# Tuning an antibody against a DUF3630 family protein

The starting design is an antibody Fv that sits across a strand and a helix of its target, a DUF3630 family protein.

Target sequence: MHFGLERYQLAPCSVVLSLSEFDFDRFPQWGEVLLAQLPATLIEAQLDGDLHSWLIDFEDCRLLLKAEHYSEAVWLEPIDPVQSQAVMDYLAQLFERGFHLVV

Starting design: VH: EVQLVESGGGLVKPGGSLRLSCAASGFTDSVGIDHWVRQAPGKGLEWVSSINSFDGRTYYADSVKGRFTISRDNSGNSLFLQMNSLRVEDTAVYYCARDGPIEEDDEVYYALVNWGQGTLVTVSS VL: QSVLTQTPSASGTPGQRVTISCSGSRSFSGLSFLYWFQQFPGAAPQLLIYRNDKRHSGVPARFSGSKSDTSASLAISGLRSEDEAHYYCAAWDNSLNAFVFGGGTKVTVL

Structure prediction before any mutation:
């Protein structure tokens, strides 16, 4: 499974990912492997209908990792965009190169 | 705009060592990935090494592994390449390069936009 | 083992369209988006194209990039004498953890 960068938006701040395969129901499996490889810590996981929202800690920044069922979208957004700018810039560069998920 | 200036090139005998430096100036506050790229006389571009300034991970071309070490000065905004056990085939112009942002409307992408003018390394007996 | 292969040369007269090809040894499997660089004699490379087909700021519209599953190209429409240079495709290879350049194409304006 391969993650790439679809786009990096400044307002609202988000890193939108492209996936080689999307399976909403398997997001907890992908999400755990992705977090282990960044690395990041899962703080809280929430599923509201067709939206996964995972609060994570990456490099001392709080981010939300989100996946939406019908749009098949996966993205990262910061809790505090100003304090997280360097981290978001880094994540955009990481996914621009491509990120191969080993599962 | 970011300006990159390489230094430390020169003439050295096979088996010798050199340390290249790349000083960055201009307005830049983002983390990025720095690269060394070389070009032998009359030849194409060859990637040598990269360092990720965010996590400190380093990468090397097979032709230089174990002989070259890339590093950064975390406060001076400088990039270095320590070259040991030099060979005649290491003769080249060495460029430093840095990923930089390209902004298009509300979107940002990173690409290799910043290049120095190069420093010549000649390895000859 | 070249990961990216380019034809060594291309030529045209002013006003013509010149196309430079770039192919991957395993198509483009495991590679990042492609870059294209222009290099004049005695100068550092300059970015022309990123993300396969996006022009960097200030690059004339006569330069265009494209990529399919098996090949990529840089086209120069309305060739001018100032376009005489070497052109390189490049990408990061996630299988090798290495940045890779094609061998370069010398464009000559006749």
């Amino acid at each position: 499974m391969h993650f790439g960068l679809e786009r990096y938006q400044l307002a609202p701040c988000s890193v939108v990912l492209s996936l080689s395969e999307f399976d909403f129901d398997r997001f907890p499996q992908w999400g755990e492997v992705l977090l282990a490889q960044l690395p990041a810590t899962l703080i809280e996981a929430q599923l509201d209908g067709d939206l996964h929202s995972w609060l994570i800690d990456f490099e001392d920044c709080r981010l939300l990792l989100k996946a939406e069922h019908y749009s098949e979208a996966v993205w990262l957004e910061p809790i505090d965009p100003v304090q997280s700018q360097a981290v978001m810039d880094y994540l955009a560069q990481l996914f621009e190169r491509g990120f191969h998920l080993v599962v | 705009e970011v300006q990159l200036v390489e230094s430390g090139g020169g003439l050295v005998k096979p088996g010798g060592s050199l340390r290249l430096s790349c000083a960055a100036s201009g307005f830049t506050d983002s983390v990025g990935i720095d690269h060394w790229v070389r070009q032998a006389p009359g030849k194409g571009l060859e990637w040598v090494s990269s360092i990720n300034s965010f996590d400190g991970r380093t990468y090397y071309a097979d032709s230089v592994k174990g002989r070259f070490t890339i590093s950064r000065d975390n406060s001076g905004n400088s990039l270095f390449l320590q070259m040991n056990s030099l060979r005649v085939e290491d003769t080249a112009v060495y460029y430093c390069a840095r990923d930089g942002p390209i902004e298009e409307d509300d979107e940002v992408y990173y690409a290799l936009v910043n290049w120095g003018q190069g420093t010549l390394v000649t390895v000859s007996s | 083992q070249s990961v990216l292969t380019q034809t060594p040369s291309a030529s045209g007269t002013p006003g013509q369209r010149v196309t430079i090809s770039c192919s991957g040894s395993r198509s483009f499997s495991g590679l990042s988006f492609l870059y294209w660089f222009q290099q004049f004699p005695g100068a550092a490379p300059q970015l022309l194209i990123y993300r396969n087909d996006k022009r960097h700021s200030g690059v004339p519209a006569r330069f265009s990039g494209s990529k399919s599953d098996t090949s990529a190209s840089l086209a120069i429409s309305g060739l001018r004498s100032e376009d005489e240079a070497h052109y390189y495709c490049a990408a990061w290879d996630n299988s090798l953890n290495a940045f890779v350049f094609g061998g370069g194409t010398k464009v000559t304006v006749l």

Every structure and outcome here is a computed prediction rather than a measurement. Antibody residues carry H: (heavy) or L: (light), target residues have no prefix, and numbering is sequential along each chain.

In CDR-H3, H:D106 and H:V108 form backbone hydrogen bonds with L10 and Y8, while H:Y110 lies between strand and helix. H:V31 and H:F54 rest against Y90. Near the helix's end, H:I33, L:S32 and L:W92 surround R97, and L:R51 forms a salt bridge with E96. This is the first baseline, and only an improvement replaces it.

## Design 1

A quick computational pass on S to G at position H:30, V to I at H:31 and D to Y at H:55 suggests they hurt binding.

H:Y55 reaches F58, E59 and Y90, but H:I31 trades Y90 for A86 and H:G30 gives up a faint touch on D89. H:Y109 also leaves L5 and R7. These losses may outweigh the tyrosine's gains.

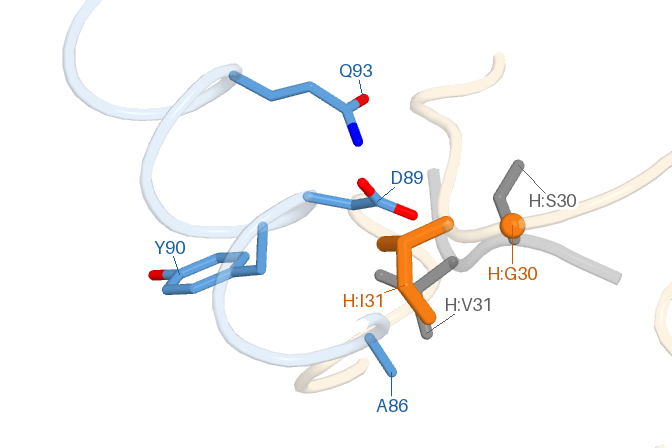
H:S30G and H:V31I near A86, D89, Y90 and Q93, with old side chains gray, new ones orange and target residues blue. Each close-up shows one of several predicted models, with close polar atoms joined by dashes; the discussion ignores those that don't recur across predictions.

## Design 2

The binder bearing Y to N at position H:110 is predicted to engage the target about as tightly as the baseline does.

Asparagine keeps Q93 and loses the ring's contacts with Y8 and D89. New hydrogen bonds to E96 may compensate. The tyrosine stays.

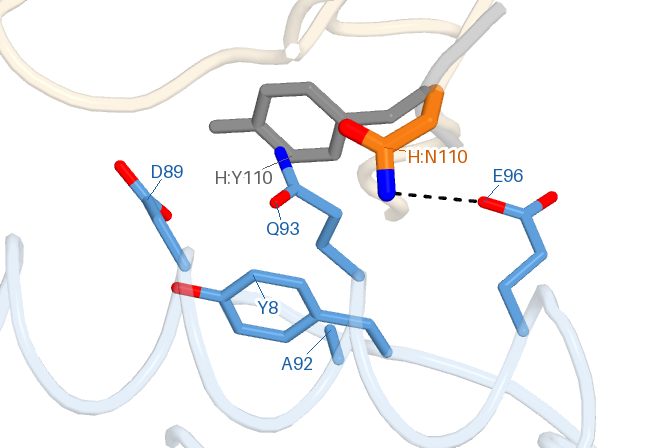
H:Y110N near Y8, D89, Q93 and E96.

## Design 3

Once H to Y at position H:35, N to L at H:52 and F to W at H:54 are introduced, the predicted interaction stays about as strong.

H:Y35 hydrogen-bonds to R97, H:L52 settles against Y90, and H:W54 covers much of the phenylalanine's patch. Meanwhile H:V31 releases Y90 and Q93, and H:I33 releases R97, so gains and losses plausibly cancel.

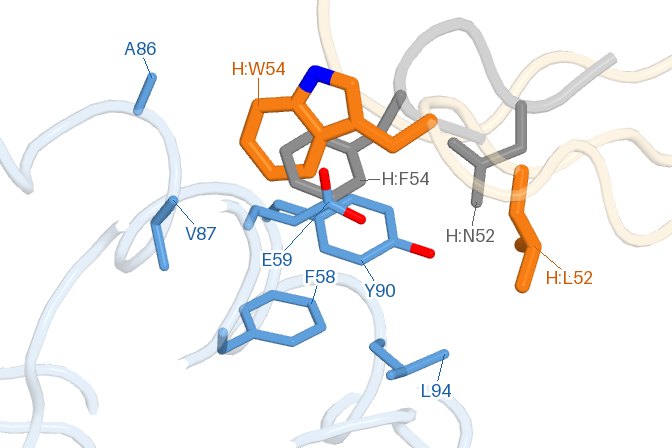
H:F54W and H:N52L near E59, A86, V87 and Y90.

## Design 4

In this model, S to G at position H:30 with Y to S at H:110 appears to leave the binder far worse at binding.

The variant cannot be placed reliably, so no new contacts explain this. Serine may be too short to replace the ring as asparagine does, but the glycine, also present in design 1, could contribute.

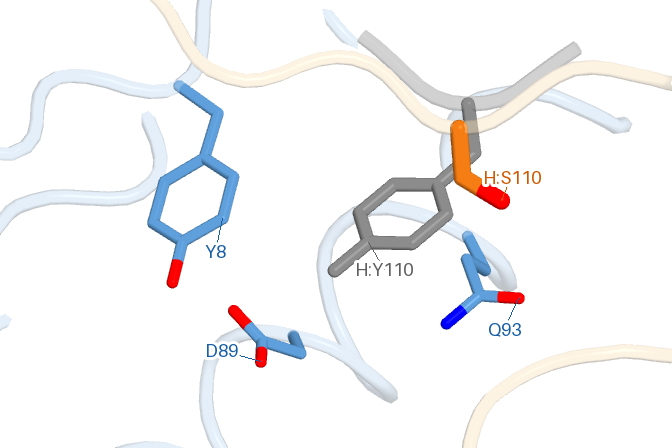
H:Y110S laid onto the earlier design's pose, near Y8, D89 and Q93.

## Design 5

Our model suggests that W to Q at position L:92 hinders recognition of the target.

Glutamine still meets R97, but probably misses the benefit of a broad aromatic face against arginine's flat, charged group. L:S32 also loses R97, and H:Y109 loses L5 and R7.

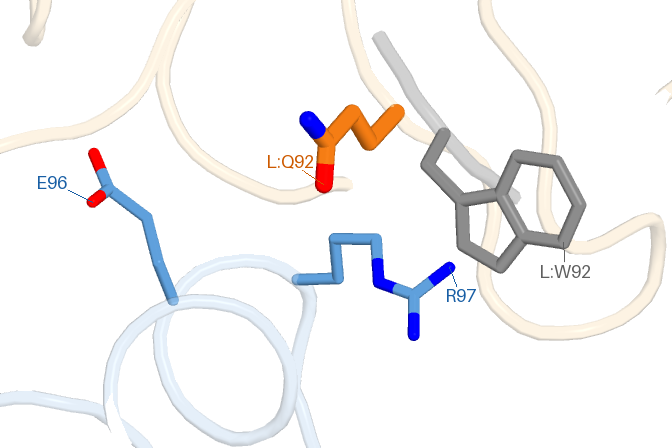
L:W92Q near E96 and R97.

## Design 6

When D to R at position H:106 is applied, binding is expected to weaken.

The backbone hydrogen bond with L10 survives, but packing against A11 disappears. A positive charge may also be unwelcome on a loop that runs past R7.

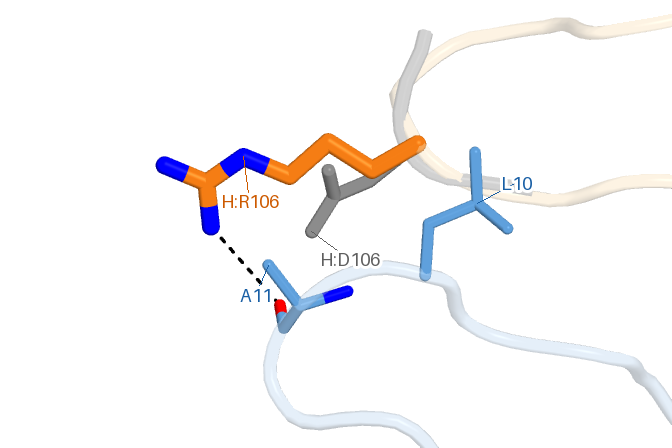
H:D106R near L10 and A11.

## Design 7

On a quick computational pass, G to Q at position H:32, D to N at H:55 and E to D at H:107 together seem binding-neutral.

H:N55 hydrogen-bonds to Y90, and H:D107 adds a salt bridge with R7. H:Q32 finds no lasting partner, and H:V31 loses its bond to Q93. The new polar contacts may barely repay the cost of displacing water.

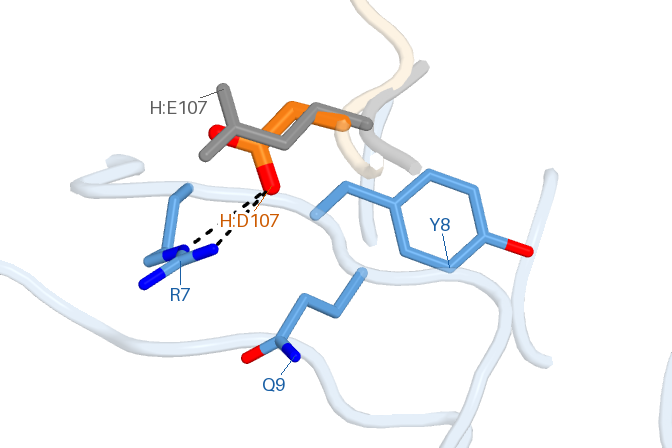
H:E107D near R7, Y8 and Q9.

## Design 8

The binder bearing I to E at position H:33 is predicted to engage the target more tightly than the baseline does.

Isoleucine simply leans on R97, whereas glutamate forms a salt bridge with it. The charge pairing likely outweighs the lost contact between L:S32 and R97. This becomes the baseline.

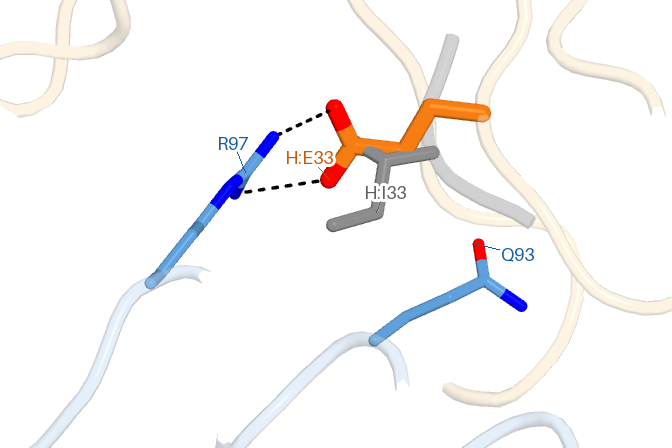
H:I33E near Q93 and R97.

## Design 9

Once N to S at position H:52, D to P at H:55 and Y to H at H:109 are introduced, the predicted interaction weakens sharply.

H:S52 and H:P55 gain contact with Y90, but H:H109 exchanges L5 and R7 for E96, and H:V31 loses A86, Y90 and Q93. Proline may distort CDR-H2, though its effect is not isolated.

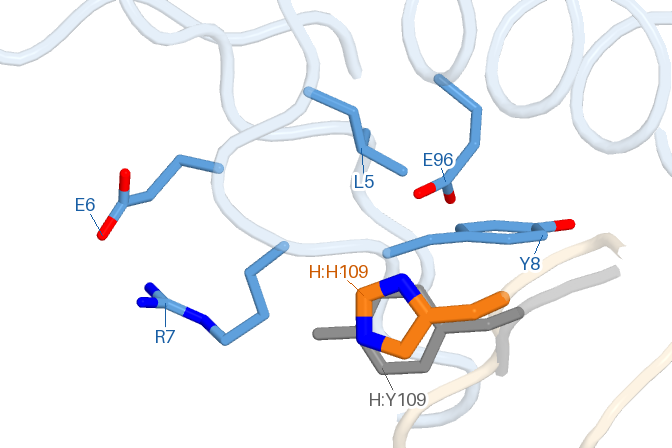
H:Y109H near L5, R7 and E96.

## Design 10

In this model, F to H at position L:33 with W to M at L:92 appears to leave the binder worse at binding.

Histidine replaces packing against E96 with a hydrogen bond. Methionine keeps R97, but L:N94 loses its bond to that residue's backbone. As in design 5, removing the tryptophan is a plausible cost.

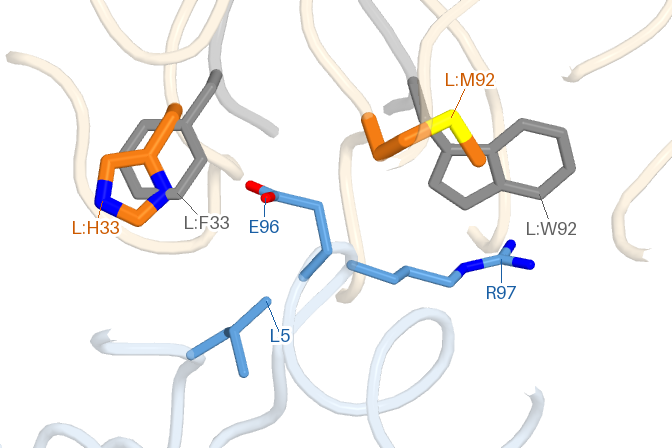
L:F33H and L:W92M near L5, E96 and R97.

## Design 11

Our model suggests that E to L at position H:33 with Y to F at H:110 enhances recognition of the target.

Leucine gives up the salt bridge and lies against R97, which L:S32 touches again. Phenylalanine drops a hydrogen bond to D89, keeps packing against D89 and Q93, and adds Y8. Nonpolar fit may repay the lost polar bonds, though neither mutation is tested alone. Both enter the baseline.

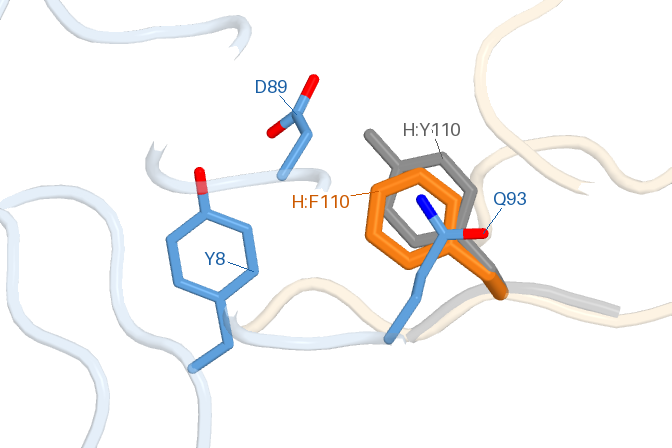
H:Y110F near Y8, D89 and Q93.

## Design 12

When F to M at position H:54, D to F at H:106 and Y to L at H:109 are applied, binding is expected to weaken greatly.

The antibody sits differently. H:M54 abandons the patch around V87 and Y90, H:F106 only grazes L10 and A11, and H:L109 lands on P81, V82 and Q85. Disturbing several anchors together probably dislodges it.

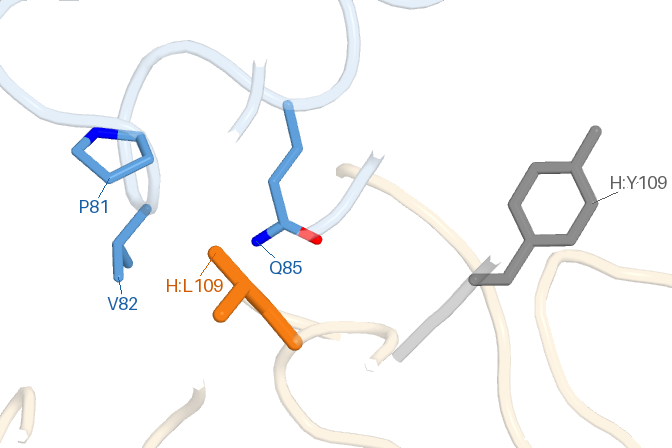
H:Y109L near P81, V82 and Q85, with the old binder laid onto the new pose.

## Design 13

A quick computational pass on F to P at position L:33, R to H at L:51 and N to W at L:94 suggests they hurt binding.

H:Y109 leaves the strand, and although L:W94 reaches E96, R97 and G98, neither L:P33 nor L:H51 holds the target. Losing arginine's salt bridge with E96 and its bonds to the L5 and E6 backbone is a likely cost.

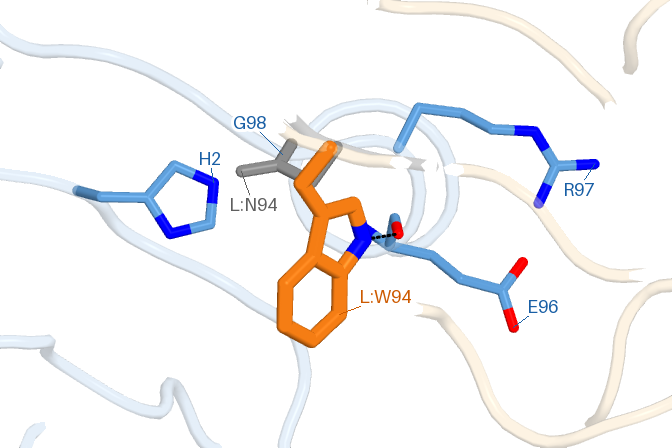
L:N94W near E96, R97 and G98, with the old binder laid onto the new pose.

## Design 14

The binder bearing D to Y at position H:99 and F to Y at L:33 is predicted to engage the target far less tightly than the baseline does.

Both tyrosines gain contacts, H:Y99 with Q93 and L:Y33 with L5 and E96. H:D55 loses Y90 and H:F54 loses A86, but the contacts do not explain so large a drop.

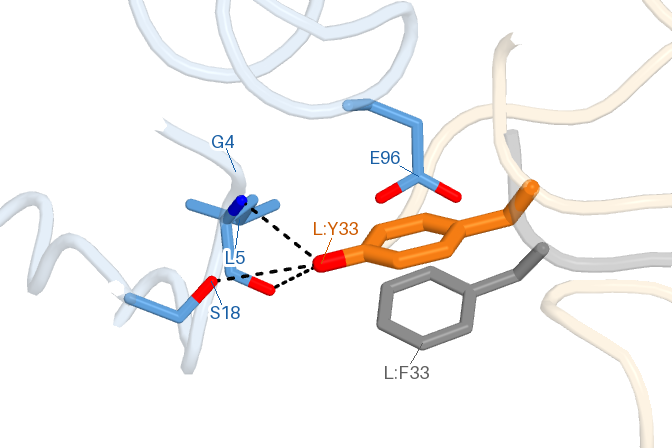
L:F33Y near L5 and E96.

## Design 15

Once N to D at position H:52, P to K at H:101 and N to S at L:94 are introduced, the predicted interaction strengthens.

H:D52 keeps Y90 and adds a salt bridge with R97. H:K101 forms another with D89, where proline has no stable contact. L:S94 still touches G98 but loses the hydrogen bond. Matching charges along the helix plausibly drives the gain, and all three mutations enter the baseline.

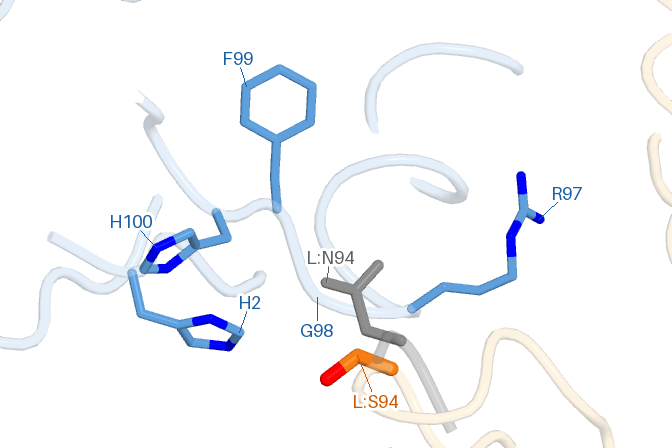
L:N94S near R97 and G98.

## Design 16

In this model, G to Y at position H:32 with F to L at L:33 appears to leave the binder no better or worse at binding.

H:Y32 only brushes Q93, like the glycine. L:L33 loses E96, while L:R51 regains its salt bridge there, perhaps compensating. Neither mutation is kept.

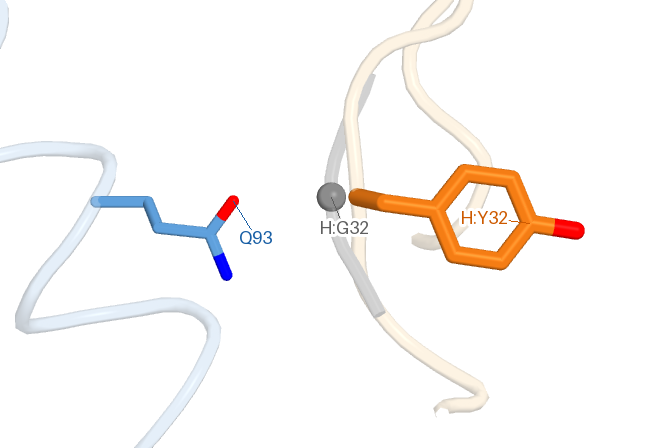
H:G32Y near Q93.

## What this target wants

The best overall is design 15: VH: EVQLVESGGGLVKPGGSLRLSCAASGFTDSVGLDHWVRQAPGKGLEWVSSIDSFDGRTYYADSVKGRFTISRDNSGNSLFLQMNSLRVEDTAVYYCARDGKIEEDDEVYFALVNWGQGTLVTVSS VL: QSVLTQTPSASGTPGQRVTISCSGSRSFSGLSFLYWFQQFPGAAPQLLIYRNDKRHSGVPARFSGSKSDTSASLAISGLRSEDEAHYYCAAWDSSLNAFVFGGGTKVTVL

It carries H:L33, H:D52, H:K101, H:F110 and L:S94 in place of the starting residues. Its interface is modelled confidently, and its predicted binding is far better than at the start.

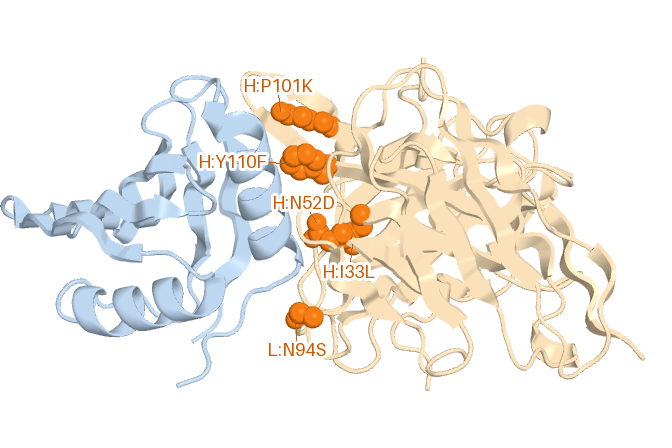
The final complex, with the target pale blue, the binder pale orange and side chains that differ from the start as orange spheres.

Along the strand, the predictions favor keeping the backbone pairing of H:D106 with L10 and H:V108 with Y8. Along the helix, they favor aromatic rings at H:54 against V87 and Y90, at H:110 against Y8, D89 and Q93, and at L:92 against R97, although asparagine is tolerated at H:110. They also favor complementary charges, introduced together as H:D52 for R97 and H:K101 for D89. Position H:33 can serve R97 with either glutamate or leucine.

The predictions discourage removing the tryptophan at L:92 or placing arginine at H:106. They also disfavor combinations that strip L:R51, replace H:Y109, put glycine at H:30 or put tyrosines at H:99 and L:33. Judge each new contact against what the rest of the interface gives up.